Side-chain replacements in a nanobody directed at a YebG family protein

The target is a YebG family protein from Gammaproteobacteria. Its modelled binding site spans a beta strand and neighbouring helices, and the binder is a 117-residue nanobody.

Target sequence: MAVEVQYRVVRNGIEKMTFTNKKEADAYDRLLDLAEHIETVLEQAPVSLNEQDREALALFLAQHQAELSGPKKTPARKAAKTAPEAAKAVA

Starting nanobody: EVQLVESGGGLVQPGGSLTLSCAASGFTASTYDTAWYRQAPGKKRELVAYISSGGSLAYMKSVKGRFTISRDNAKNSVYLQMNSLRAEDTAVYYCAAHNIDTDRMYWGQGTLVTVSS

In silico complex, binder last:
């Protein structure tokens, strides 16, 4: 029998996802961190958003964070893996 | 332009099975990370299953062991095999893909799965 390794992403004591790759699990955790932060910022937005829409928008923006860092020169396409692992300095 | 077309949703009895399909067009499937999300009435949209371009997998706790995500690169398609379905699995299921070459995210319009006796 082989040893299997699983990486559980746990948020507020609740298991969300189990990954087979640590880097991808870490990236998902950072994605959720960013989504929570964005949601907090959206609470102060000058528009009225119900909770469901605010959460959806926050997650959407977190998932699209690379597109939010501003117009970039022609990127070199270095992402061989596209798991949201590269929570690189968005801010 | 990449488009995602979901199919396979429908009405099924508890304990039943469904296979959802997500056909990608306009790009090569092997360069995608693909995921299934779902949103039940009055609930948050949540990640259900994930397959990276390299074949790494992830599942939410409540579906692990019952759902299987897979990819057919020849058809540019990703599948979600859903077994042992329960009422709590009732939701609109969305396919999402991240094109690793362009760093863009794409979404399908969703397919409804209803599990009802």
């Amino acid at each position: 029998m082989a040893v299997e390794v699983q990486y559980r992403v746990v948020r507020n004591g609740i298991e969300k996802m189990t990954f087979t790759n640590k880097k991808e699990a870490d990236a998902y955790d950072r994605l959720l961190d960013l989504a929570e932060h964005i949601e907090t910022v959206l609470e102060q937005a000058p528009v009225s958003l119900n909770e469901q829409d605010r959460e959806a928008l926050a997650l959407f923006l977190a998932q699209h964070q690379a597109e939010l860092s501003g117009p970039k020169k022609t990127p070199a396409r270095k992402a061989a893996k596209t798991a949201p692992e590269a929570a690189k300095a968005v801010a | 332009e990449v488009q995602l077309v979901e199919s396979g949703g429908g009405l099924v009895q508890p304990g039943g099975s469904l296979t959802l399909s997500c056909a990608a067009s306009g790009f090569t499937a092997s360069t995608y990370d693909t995921a299934w999300y779902r949103q039940a009435p009055g609930k948050k949209r949540e990640l259900v299953a994930y397959i990276s371009s390299g074949g790494s997998l992830a599942y939410m706790k409540s579906v692990k062991g019952r759902f299987t995500i897979s990819r057919d690169n020849a058809k540019n398609s990703v599948y979600l095999q859903m077994n042992s379905l329960r009422a709590e699995d009732t939701a609109v299921y969305y396919c999402a893909a991240h094109n690793i070459d362009t760093d863009r995210m794409y979404w399908g319009q969703g397919t409804l799965v209803t599990v009802s006796s």

All structures and binding outcomes here come from computation, and none has been measured. Numbering runs sequentially along each chain and follows no antibody scheme.

In the starting model, the binder's CDR2 pairs its backbone with target T18 and T20 and contacts target F19 and E24. In the framework, L47 rests against target M17 and Y28, K44 forms a salt bridge with target E55, and Y37 hydrogen-bonds to target Q63. Each candidate is built from the best design so far, and its replacements are carried forward only where stated.

The first candidate combines S52N, L57S and H98Q. Binder S52 hydrogen-bonds to target E24, L57 bonds through its backbone to target T20, and H98 has no stable contact. Together, the replacements are predicted to impair binding severely. The variant cannot be placed reliably on the target; a disturbed CDR2 is one possible cause.

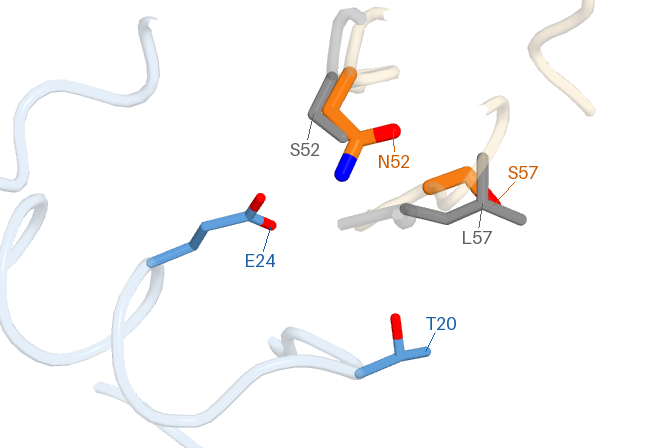
L57S and S52N overlaid on the earlier pose near target T20 and E24, with old side chains gray, new ones orange and target residues blue. Dashes in these pictures mark polar contacts in a single prediction; some don't hold up in repeat predictions, and the text doesn't count them.

A29I enlarges a CDR1 residue that makes no lasting contact with the target. The prediction places it below the starting design. Its binding geometry is uncertain, and the contacts do not explain the loss.

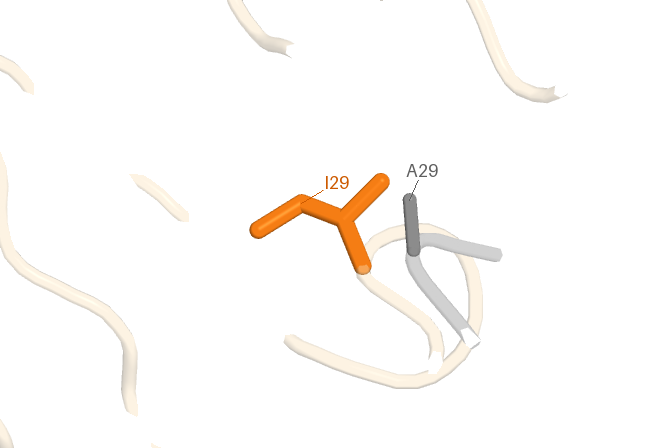
A29I overlaid on the earlier pose, with no target residue close enough to draw.

The next candidate carries S52R, N99D and M105G. Binder S52 bonds to target E24, N99 has no regular partner, and M105 lies against target H64. Predicted affinity is much lower than at the start. No dependable pose emerges, so offering arginine to the acidic E24 is apparently not enough in this combination.

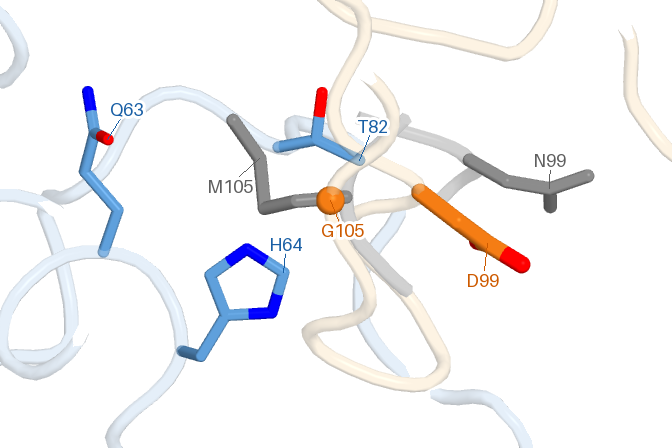
M105G and N99D overlaid on the earlier pose, with target Q63, H64 and T82.

D33T, R104S and M105I come together. Binder D33 lacks a stable contact, R104 grazes target E67, and M105 meets target H64. The set is expected to weaken the interaction. The model settles on no clear arrangement, and the cost cannot be assigned to one replacement.

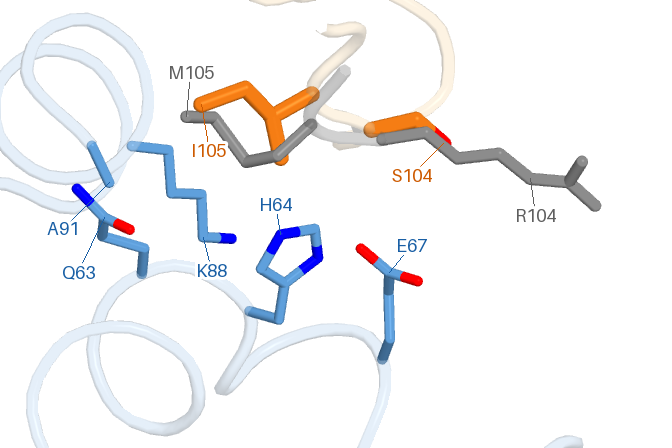
M105I and R104S, with target residues including Q63, H64 and E67.

D33N and T102Y alter residues in CDR1 and CDR3, neither of which steadily touches the target. Introduced into this binder, they improve predicted binding, and both are carried forward. The pose shifts, and Y102 lies against target A27, Y28 and L31, while N33 remains without a partner. An aromatic ring covering this largely nonpolar helix face is a plausible source of the gain, although neither replacement is tested alone.

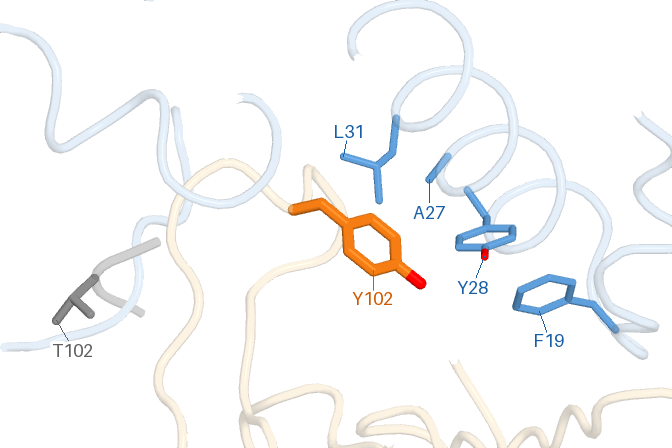
T102Y with target F19, A27, Y28 and L31, the old binder overlaid on the new pose.

D103K reverses the charge of a CDR3 residue that rests on target Q65 and A66 and bonds to their backbone. Computation ranks it above the best design so far, and it is kept. K103 retains the backbone bonds and the packing with Q65, and binder I100 gains contact with target E24. Lysine may suit the nearby acidic target E67 better than aspartate does, though it forms no salt bridge.

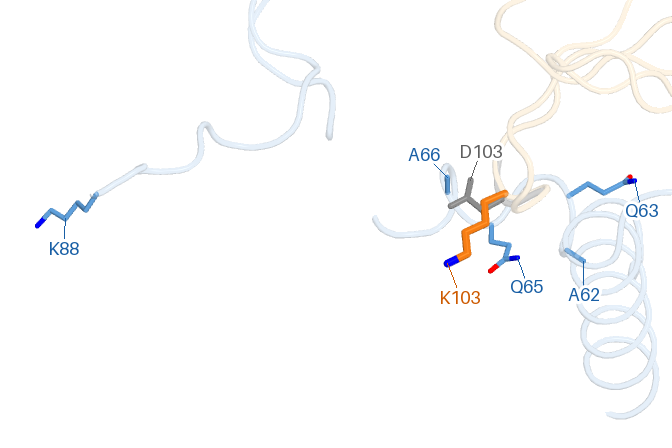
D103K, with target residues including Q63, Q65 and A66.

Y59H, I100V and R104K follow. Binder Y59 pairs with the backbone of target T18, I100 lies against target K23, E24 and A27, and R104 forms a salt bridge with target E67. The variant's modelled affinity is lower than that of the best design so far. The backbone bond and salt bridge survive, but the shorter V100 only brushes A27. Reduced packing may contribute, as may either other change.

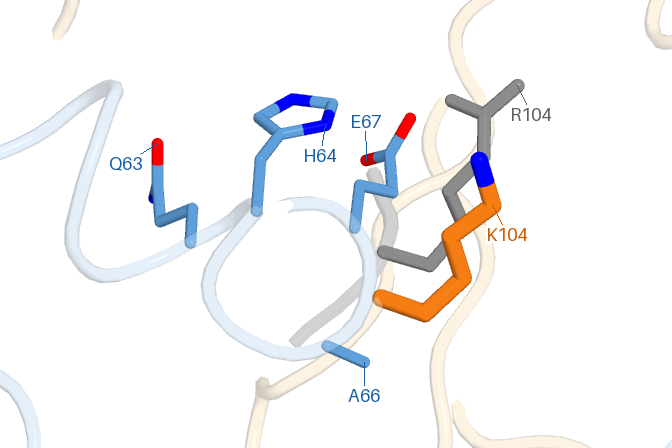
R104K, with target Q63, H64, A66 and E67.

S52R, Y59R and Y102R put arginine at the positions that meet target E24, T18 and the A27, Y28 and L31 patch, respectively. The combination greatly weakens the predicted interaction. No trustworthy pose remains, perhaps because long, charged side chains fit poorly at one or more of these sites.

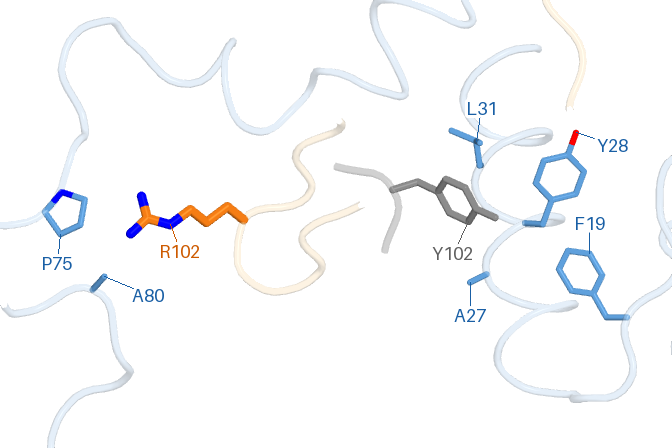
Y102R overlaid on the earlier pose, with target residues including A27, Y28 and L31.

Y59V alone changes the residue that pairs with target T18. It is predicted to impair binding. The backbone bond persists, and binder L57 even regains its bonds to target T20, so the contacts leave the result unexplained. The tyrosine side chain seems to matter beyond the pairing.

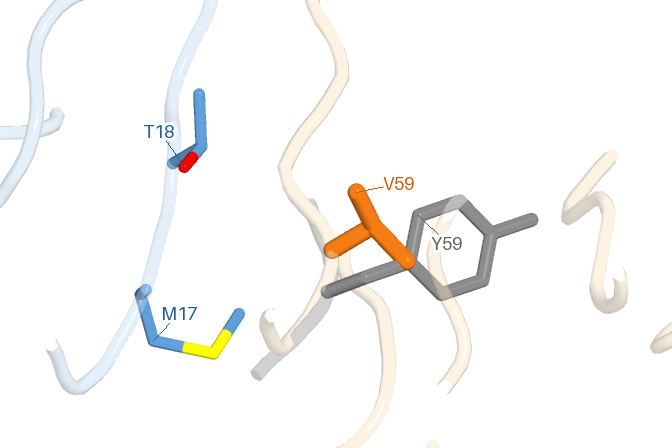
Y59V, with target M17 and T18.

Another candidate joins L57Q, Y59M and M105K. Binder L57 skims target T18 to T20, Y59 pairs with T18, and M105 now rests on target Q63 and bonds to its backbone. The prediction puts the variant far below the best design so far. Its placement is unresolved, possibly because the strand and helix contacts are disturbed at once.

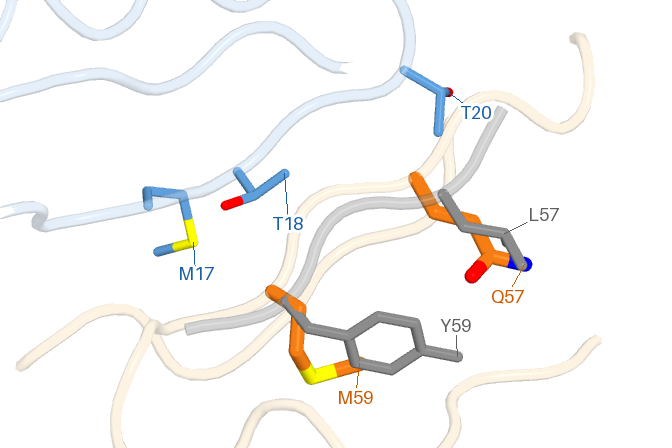
L57Q and Y59M, with target M17, T18 and T20.

A58G and I100V trim two side chains, the first lying against target F19 and the second against target K23, E24 and A27. Computed affinity is lower than for the best design so far. Both new residues touch the target only lightly. The hydrogen bond to E24 passes from binder S52 to Y50, and L57 pairs with target T20, but these adjustments apparently do not offset the trimming.

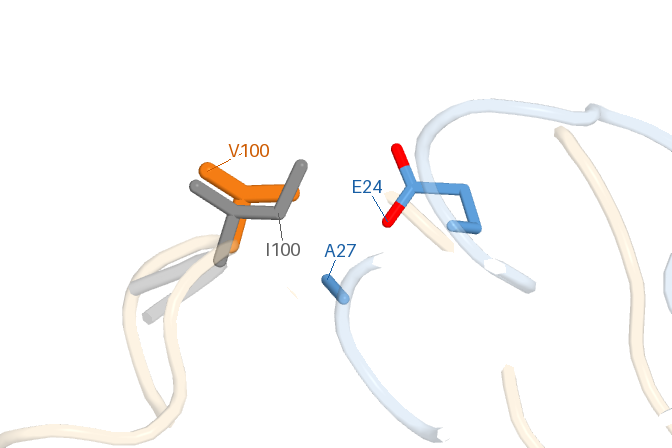
I100V with target E24 and A27, the old binder overlaid on the new pose.

A58G is next combined with S56G and H98E. Binder A58 meets target F19, S56 grazes target T20, N21 and E24, and H98 has no stable partner. This set strengthens the predicted interaction, and all three replacements are retained. The glycines make only light contact and E98 makes no steady one. Binder L57 bonds to T20 and S52 adds packing against E24, while I100 loses its packing. The glycines may let CDR2 settle against the target strand, but no replacement can be credited alone.

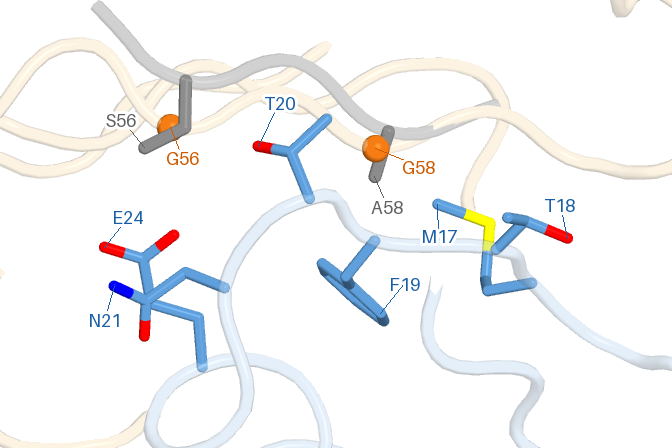
A58G and S56G, with target M17 to N21 and E24.

Y50R replaces a CDR2 ring that lies against target F19 and E24. In this binder it sharply impairs modelled binding. R50 forms a salt bridge with E24, but packing is lost between binder S52 and E24 and between binder D101 and target A27. A charge pair seems a poor substitute for aromatic contact with F19.

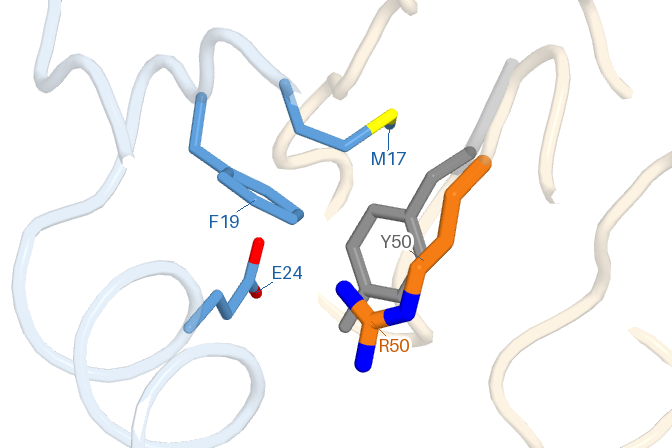
Y50R, with target M17, F19 and E24.

K103Y places a ring where lysine rests on target Q65 and bonds to the backbone of Q65 and A66. It is computed to fall far below the best design so far. Y103 keeps those contacts, but binder D101 loses target A27, Y102 loses target L31, and M105 exchanges its bond to target Q63 for contact with H64. The ring probably displaces the surrounding loop.

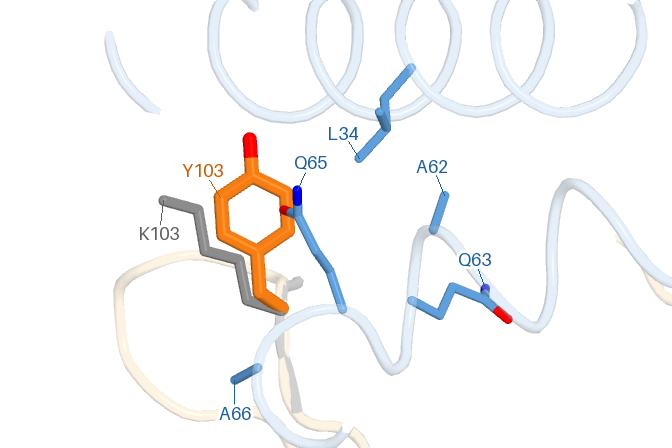
K103Y, with target L34, A62, Q63, Q65 and A66.

D101R reverses the charge of a CDR3 residue that touches target A27 and forms a salt bridge with target R30. Expected affinity is much lower than for the best design so far. R101 finds no stable partner, the pose shifts, and binder Y102 leaves target A27 and Y28. Losing the salt bridge, perhaps with repulsion from R30, is the likely cause.

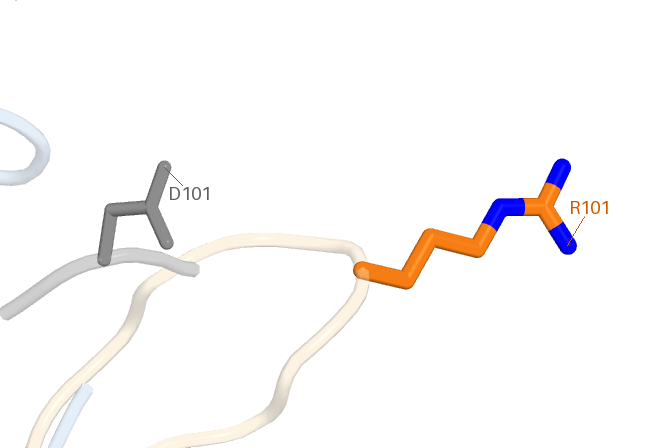
D101R, the old binder overlaid on the new pose, with no target residue close enough to draw.

T28S, Y102T and K103G are tried together. Binder T28 has no steady contact, Y102 covers target A27, Y28 and L31, and K103 bonds to target Q65 and A66. The modelled interaction weakens. T102 and G103 merely brush the target, and binder M105 loses its hold on target Q63. This suggests a looser CDR3 once the ring is gone and a flexible glycine follows.

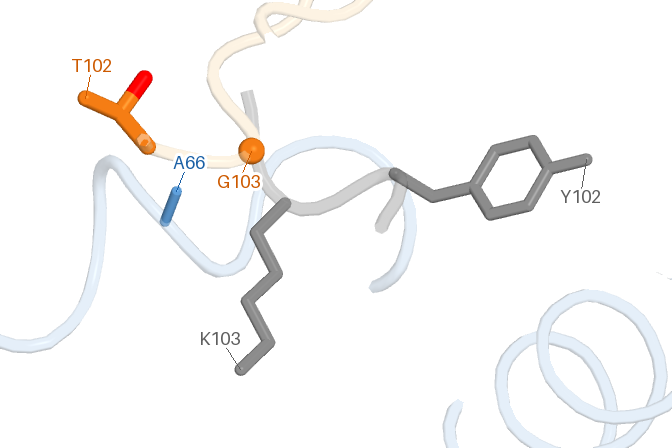
Y102T and K103G with target A66, the old binder overlaid on the new pose.

G58H adds a ring where glycine lightly touches target M17, T18 and F19. It is predicted to impair binding severely. No reliable pose is found, plausibly because histidine lacks room against the strand.

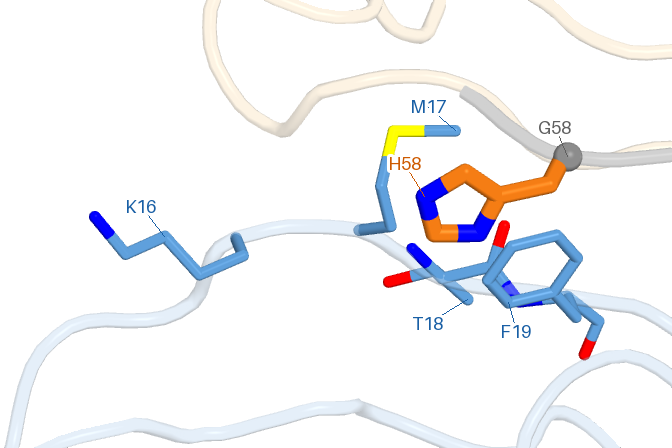
G58H overlaid on the earlier pose, with target K16 to F19.

Y59W and D101A change the backbone partner of target T18 and the residue that meets target A27 and R30. The prediction ranks the pair below the best design so far. W59 keeps the pairing and adds contact with target Q6, T18 and T20, but A101 disengages, the pose shifts, and binder Y102 loses its helix patch. As with D101R, removing the aspartate appears to unseat the neighbouring tyrosine.

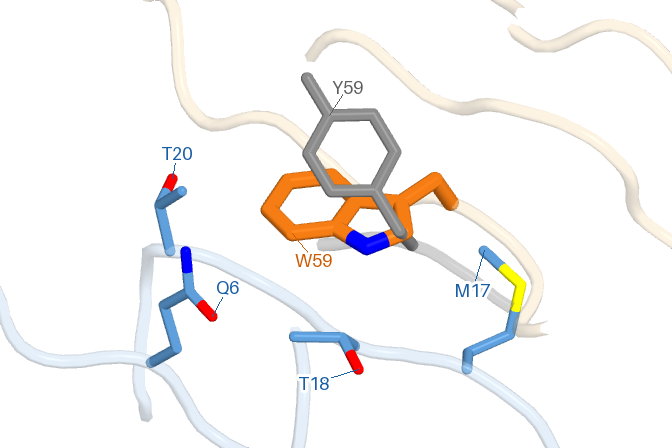
Y59W, with target Q6, M17, T18 and T20.

S52Y and G58Y enlarge the serine that bonds to target E24 and the glycine beside target M17 to F19. Predicted affinity is far lower than for the best design so far. The variant has no well-defined placement, consistent with crowding between CDR2 and the target.

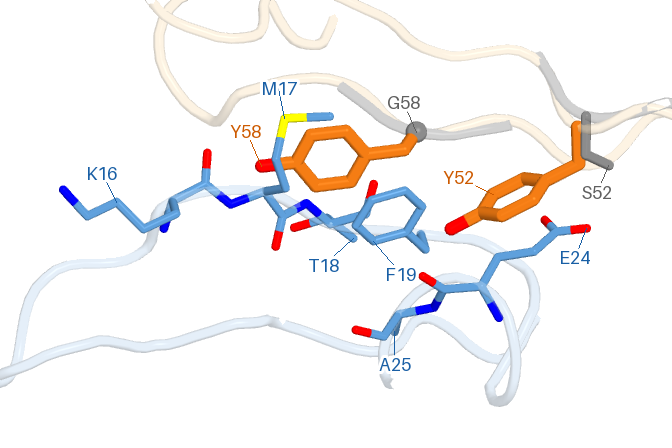
S52Y and G58Y overlaid on the earlier pose, with target K16 to F19, E24 and A25.

The best design overall carries D33N, S56G, A58G, H98E, T102Y and D103K. It is predicted to bind far better than the starting nanobody, and its interface is modelled with confidence.

Final sequence: EVQLVESGGGLVQPGGSLTLSCAASGFTASTYNTAWYRQAPGKKRELVAYISSGGGLGYMKSVKGRFTISRDNAKNSVYLQMNSLRAEDTAVYYCAAENIDYKRMYWGQGTLVTVSS

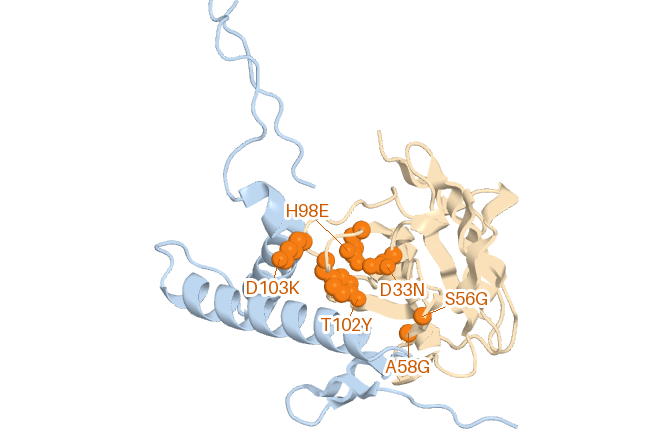
The final complex, with the target pale blue, the binder pale orange and side chains that differ from the start as orange spheres.

The predictions favor a binder that pairs CDR2 with the target strand and lays CDR3 across the helices. In CDR2, positions 57 and 59 supply backbone bonds to target T20 and T18, with tyrosine preferred at 59. Position 50 suits an aromatic ring against target F19, position 52 a small hydrogen-bond donor for target E24, and position 58 a very small residue. Framework Y37, K44 and L47 also carry the interface, although no alternatives are tested there.

In CDR3, the predictions favor an acid at 101 facing target R30, an aromatic ring at 102 over target A27, Y28 and L31, and lysine over aspartate or tyrosine at 103. Binder R104 pairs its charge with target E67, and the backbone from 103 to 105 bonds to target Q63, Q65 and A66. The changes to avoid are bulk at 58, arginine at 50 or 101, tyrosine at 103, valine at 59 and isoleucine at 29. Larger residues at 52 and replacements of M105 also fare poorly, though that evidence comes only from combined changes.